Biochemist: Which surface of this MobA-like NTP transferase domain-containing protein from Bacillota does our 91-residue minibinder cover?

The target is: MKIDLCVLAAGNARRFCGNKLLCEFKGKPLIRHLLDKIDPILFSHVYVVTQYDQIADIAREYGFEIIMNDAPDLGIGYSIKLASMQCQSDAIMFVVSDQPFLKEDTIKKMVELANHEDIIALEYDHIFYNPMIFPAKYLDDLKHLQNHRGAKQLIKGKSIVSVPCDALEIVDIDTREDLNILM

The starting binder is: SSQAEIERMVDELLALFRAGRSEEVERFEASSSQYSRILAELQRRIDELEAAGDPALQADLEAHLEVFDILSKLFVKHHAVLMIEYGLADQ

Structure prediction before any mutation:
Amino acid sequence: MKIDLCVLAAGNARRFCGNKLLCEFKGKPLIRHLLDKIDPILFSHVYVVTQYDQIADIAREYGFEIIMNDAPDLGIGYSIKLASMQCQSDAIMFVVSDQPFLKEDTIKKMVELANHEDIIALEYDHIFYNPMIFPAKYLDDLKHLQNHRGAKQLIKGKSIVSVPCDALEIVDIDTREDLNILM
Amino acid sequence: SSQAEIERMVDELLALFRAGRSEEVERFEASSSQYSRILAELQRRIDELEAAGDPALQADLEAHLEVFDILSKLFVKHHAVLMIEYGLADQ
């Protein structure tokens, strides 16, 4: 089963004042925490969707493919659309770039559960969170997302295989206070 | 906290969100598992609005979904901080 990975790294970080992904967090830029967890042998393609040249440059160091988002104000659905248009694999996995504590083993376990029917998602306290894997049958739906809630809006009423996680794996960094509290 | 109290808190949060007071919604965070009950109640209201399928309630549905997203992220962040504080993080 061939799986593409999409790293969503085009957000404006409106509450952060500057590019949060380049800020120092535990000894390296925030974005490197997620990128360091990606084993590329698990994937046919690894795409990084970003509006920032500096993030694209970092992603190229890892050998990942860059998709430039020229309209970041359209929301995360547009980044998902751009990656979904490139996908010719059996499934696509979305990870958000601001989850620095996501574990490599969690990504591997989700990939091992991937199939042609079920959405794979992390679950914490009965709520589903990113990362998520969508079988190719959802690619047309993913290409037509138009709101800021992202791919999560597609999971309602669908067959879902959940992977339990703790809060650390799915916590996101939105503000400088978050950086300081979680450091 | 009674079921009626939880429902009142959900209504208050929606009103704050509609008024554009997102900072106050963020400060209205749960300190523990009692906010899992608030999220469950909000999820139940979302399910009811979706099942109704009433176009006149679409804006109400979107407001509930947005508050749910904000509160679920705050809930996760609160628990992550507690894990770090109590040495449960594996960093």

Structural biologist: It covers a patch of strands, helices and loops with both hydrophobic and charged side chains, mainly using its own fourth helix. All structures and outcomes here are predictions, with no binding measured.

Biochemist: Binder V76, in helix 4, rests against target Y129, A167, I170 and V171. Does V76→R make a better or a worse binder?

Structural biologist: A far worse one, as predicted. No reliable complex emerges, perhaps because a long, charged side chain suits that hydrophobic site poorly.

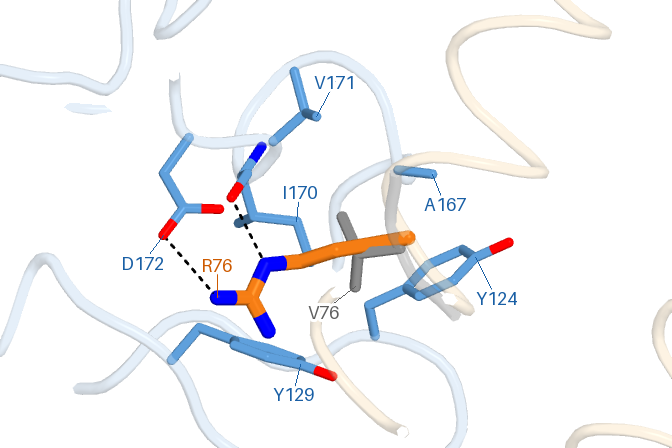
V76→R with target Y129, A167, I170 and V171, showing the old side chain in gray, the new in orange and target residues in blue. These views use one predicted model apiece and draw its polar contacts as dashes; the text goes by what most predictions agree on, which may be fewer bonds.

Biochemist: Binder S72 in helix 4 touches target Y129, and binder loop residue D90 pairs with target K103. Does S72→L/D90→Y strengthen binding?

Structural biologist: No, predicted binding weakens. L72 touches target I127 and Y129, but binder F68 leaves I127, and Y90 finds no lasting partner. Either edit could be responsible.

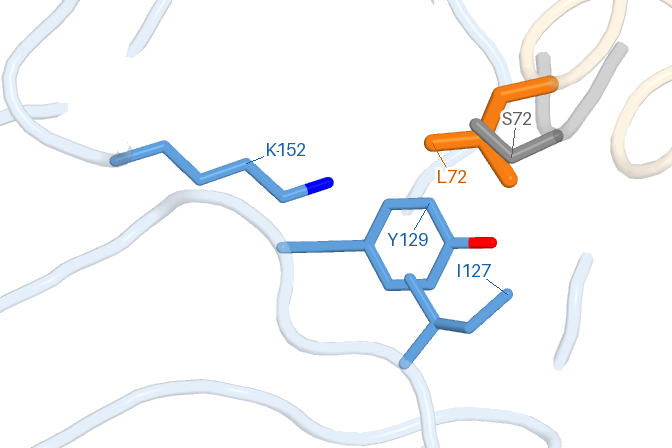
S72→L with target I127, Y129 and K152.

Biochemist: How would you characterise V76→W/Q91→D, which changes that hydrophobically packed valine and the binder's last residue, which has no stable contact?

Structural biologist: Very unfavourable: modelled binding suffers greatly. The binder has no dependable placement. Tryptophan may be too bulky, though its effect isn't isolated.

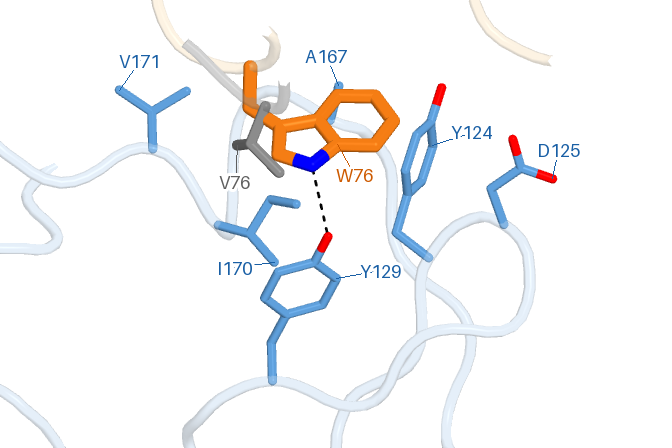
V76→W with target Y129, A167, I170 and V171.

Biochemist: A turn beyond V76, binder A80 nestles against target A167, L168 and V171. With V76→M/A80→I, would binding remain the same?

Structural biologist: No, it is expected to drop sharply, with no convincing docked arrangement. Both replacements are hydrophobic but larger, suggesting crowding at one site or both.

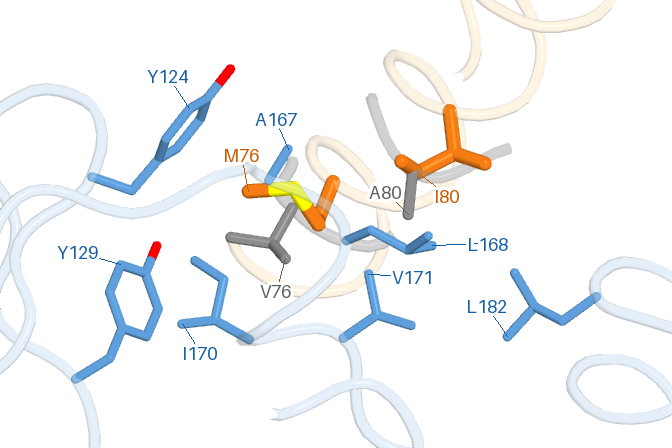
V76→M/A80→I with target Y129, A167, L168, I170 and V171.

Biochemist: Binder K77 in helix 4 touches target V171 and forms salt bridges with D174 and D178. Where does K77→Y stand against the best design so far?

Structural biologist: Ahead in predicted binding, so it is carried forward. Tyrosine keeps target V171, reaches L182 and hydrogen-bonds to D178, while binder S72 gains a backbone hydrogen bond with target Y129. Added nonpolar contact probably outweighs the lost salt bridges.

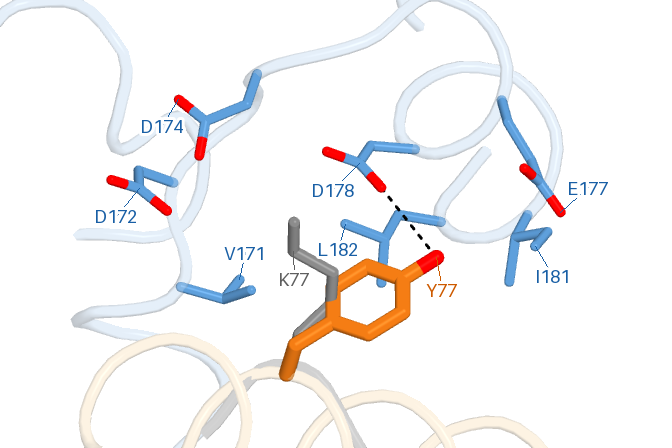
K77→Y with target V171, D174, D178 and L182.

Biochemist: Back at the binder valine beside target Y129 and I170, is V76→Y better or worse?

Structural biologist: Far worse in the prediction, and no trustworthy complex forms. The ring probably cannot fit where valine does.

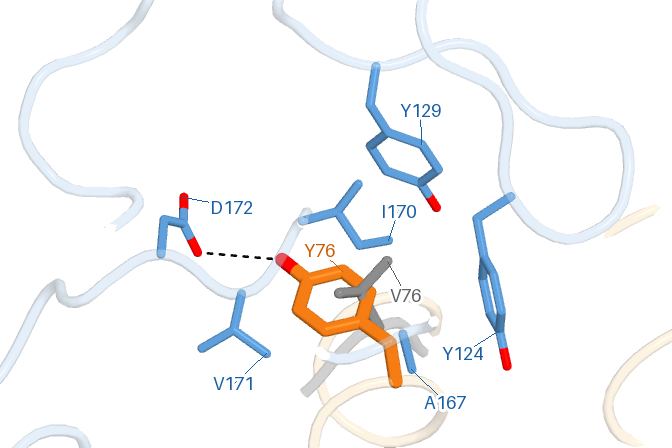
V76→Y with target Y129, A167, I170 and V171.

Biochemist: The binder's first residue has no regular partner, while its S72 holds target Y129. Does S1→Q/S72→K strengthen binding?

Structural biologist: No, computed binding gets weaker. K72 lies against target I127 and Y129 but close to K152, and binder Y77 loses its hydrogen bond. Repulsion between the lysines may contribute, despite new salt bridges elsewhere.

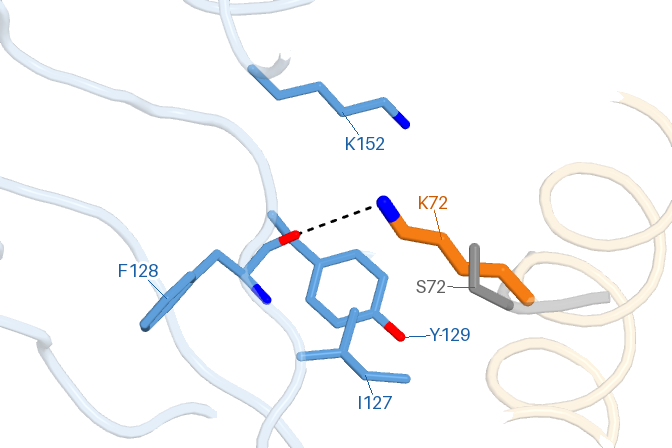
S72→K with target I127, Y129 and K152.

Biochemist: In helix 4, binder E62 pairs with target R149, and binder A80 faces target A167, L168 and V171. What is the effect of E62→Q/A80→Y?

Structural biologist: Strongly unfavourable for predicted binding, leaving the binder's position uncertain. I suspect crowding by tyrosine, but removing the charge could also matter.

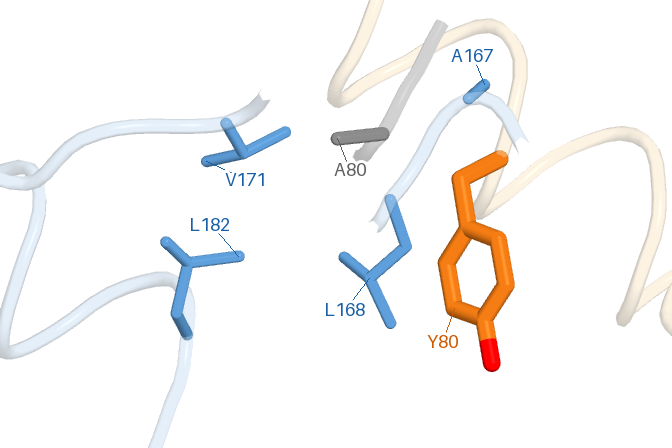
A80→Y with target A167, L168, V171 and L182.

Biochemist: Binder E50 in helix 3 forms a salt bridge with target K156, and binder L65 in helix 4 leans on target R149. Would E50→P/L65→F leave binding the same?

Structural biologist: No, modelled binding falls steeply, with no credible complex to inspect. Proline removes the charge and may disrupt the helix, though phenylalanine could share the blame.

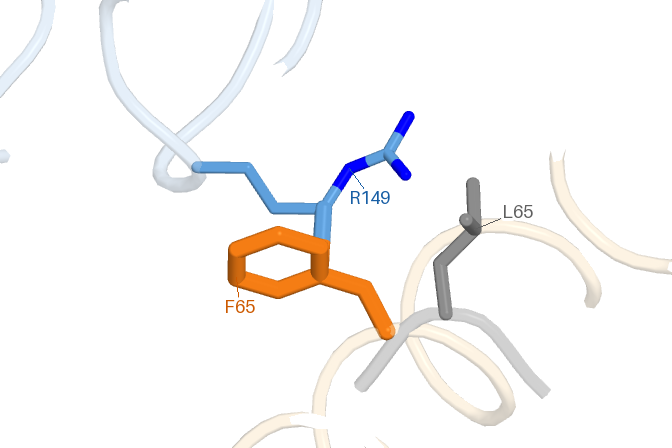
L65→F with target R149.

Biochemist: Where does E50→V stand, changing only that partner of target K156?

Structural biologist: Far behind the best design so far, by prediction. No clear binding arrangement remains, suggesting that the salt bridge, glutamate's greater helix preference, or both matter.

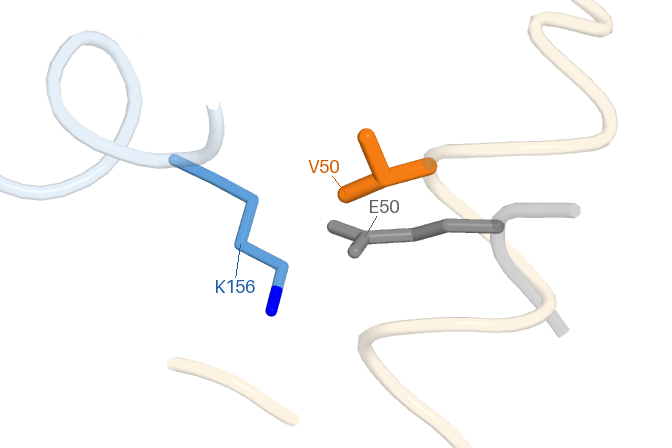
E50→V with target K156.

Biochemist: Binder S22 in helix 2 has no persistent contact, while F75 in helix 4 lies against target Y124 and D125. Does S22→I/F75→M make a better or a worse binder?

Structural biologist: A better one, as modelled, and both edits stay. M75 keeps the same partners, and I22 gains none. Binder E66 now hydrogen-bonds to target H148, while binder S72 loses its backbone bond. Flexible methionine may fit more comfortably, but the contacts don't settle the cause.

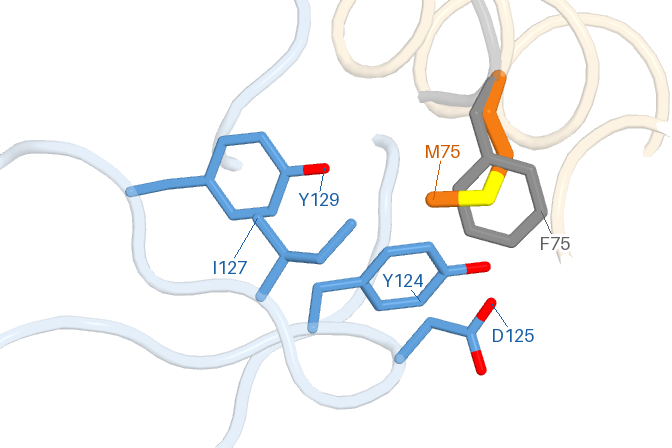
F75→M with target Y124, D125, I127 and Y129.

Biochemist: Neither binder R27 in helix 2 nor L82 in helix 4 consistently touches the target. Does R27→E/L82→Q strengthen binding?

Structural biologist: No, predicted binding stays about the same, so neither is kept. Binder E66 gains a salt bridge with target R149, but the edited residues still lack partners, which may explain the tolerance.

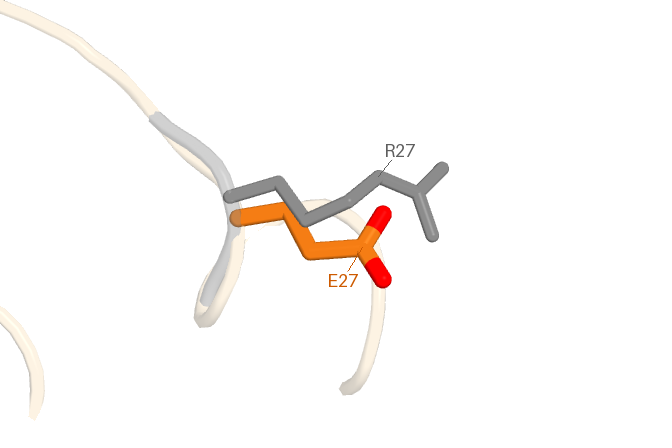
R27→E, with no target residue near enough to draw.

Biochemist: Binder Y77 contacts target V171, D178 and L182, and nearby binder H79 hydrogen-bonds to target Y124. How would you characterise Y77→M/H79→D?

Structural biologist: Favourable: computed binding improves, and both are carried forward. M77 retains the packing without tyrosine's hydrogen bond, and D79 still bonds to target Y124. Binder E66 and K73 gain salt bridges with target R149 and D174, respectively, although some packing elsewhere is lost. Those bridges may help, but neither edit can take sole credit.

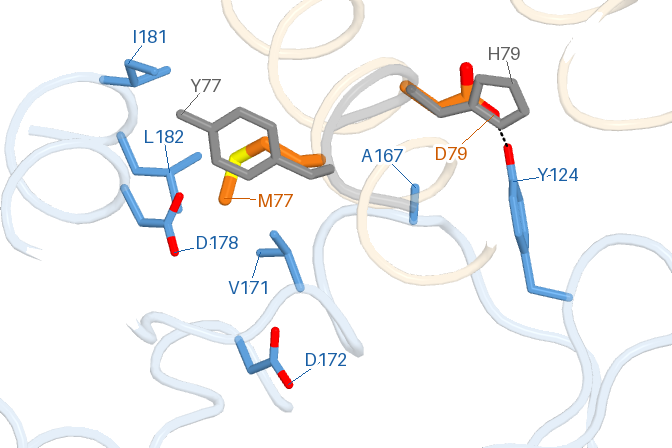
Y77→M/H79→D with target Y124, V171, D178 and L182.

Biochemist: In helix 4, binder L71 has no settled contact, and K73 pairs with target D174. With L71→M/K73→R, would binding remain the same?

Structural biologist: Yes, roughly, in the prediction, and the edits are set aside. M71 finds no partner. R73 forms salt bridges with target D172 and D178 and bonds to the D172 backbone, apparently an even trade.

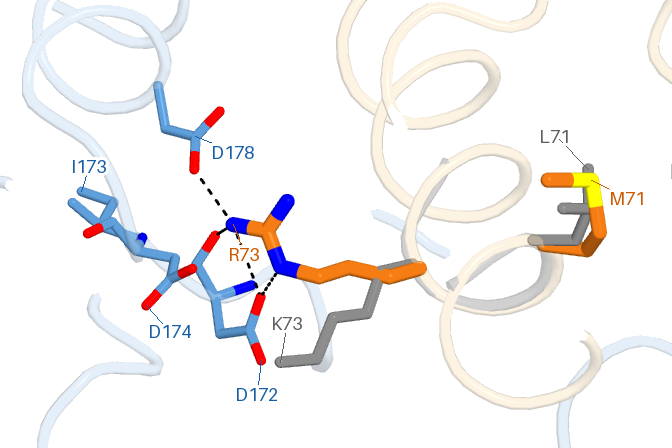
L71→M/K73→R with target D172, D174 and D178.

Biochemist: Where does K73→Y stand, replacing that same partner of target D174?

Structural biologist: Level with the best design so far in expected binding, so lysine stays. Tyrosine rests on target D172 and D174 and hydrogen-bonds to D178, while binder V81 regains target I181. These contacts may offset the lost salt bridge.

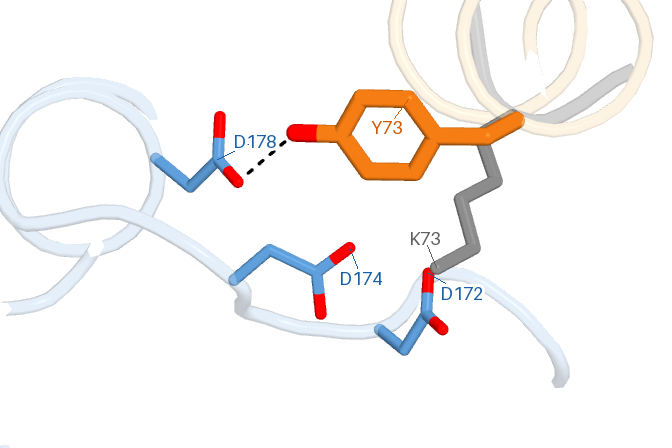
K73→Y with target D172, D174 and D178.

Biochemist: Which variant is best overall?

Structural biologist: The one carrying S22→I/F75→M/K77→M/H79→D, predicted to bind far better than the start: SSQAEIERMVDELLALFRAGRIEEVERFEASSSQYSRILAELQRRIDELEAAGDPALQADLEAHLEVFDILSKLMVMHDAVLMIEYGLADQ

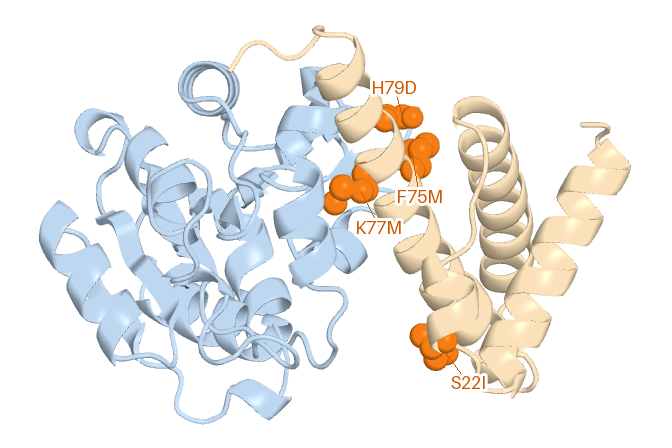
The final complex, with the target pale blue, the binder pale orange and side chains that differ from the start as orange spheres.

Biochemist: So what does this target want from a binder?

Structural biologist: The predictions favor a closely fitting helix 4, with compact V76 and A80 against the target's hydrophobic patch around A167 and V171. Every variant enlarging either fares far worse. Beside them, they favor tyrosine or methionine at binder position 77, reaching target L182. The best design also sets M75 and D79 against target Y124, though each comes with another edit, and M83 and I84 against target L168.

Around this core, the favored design offers acidic side chains to target R149, K152 and K156, with the clearest evidence for binder E50. Binder position 73 accepts lysine, arginine or tyrosine. The predictions argue against bulk at binder positions 76 and 80, valine or proline at 50 and, less certainly, leucine or lysine at 72.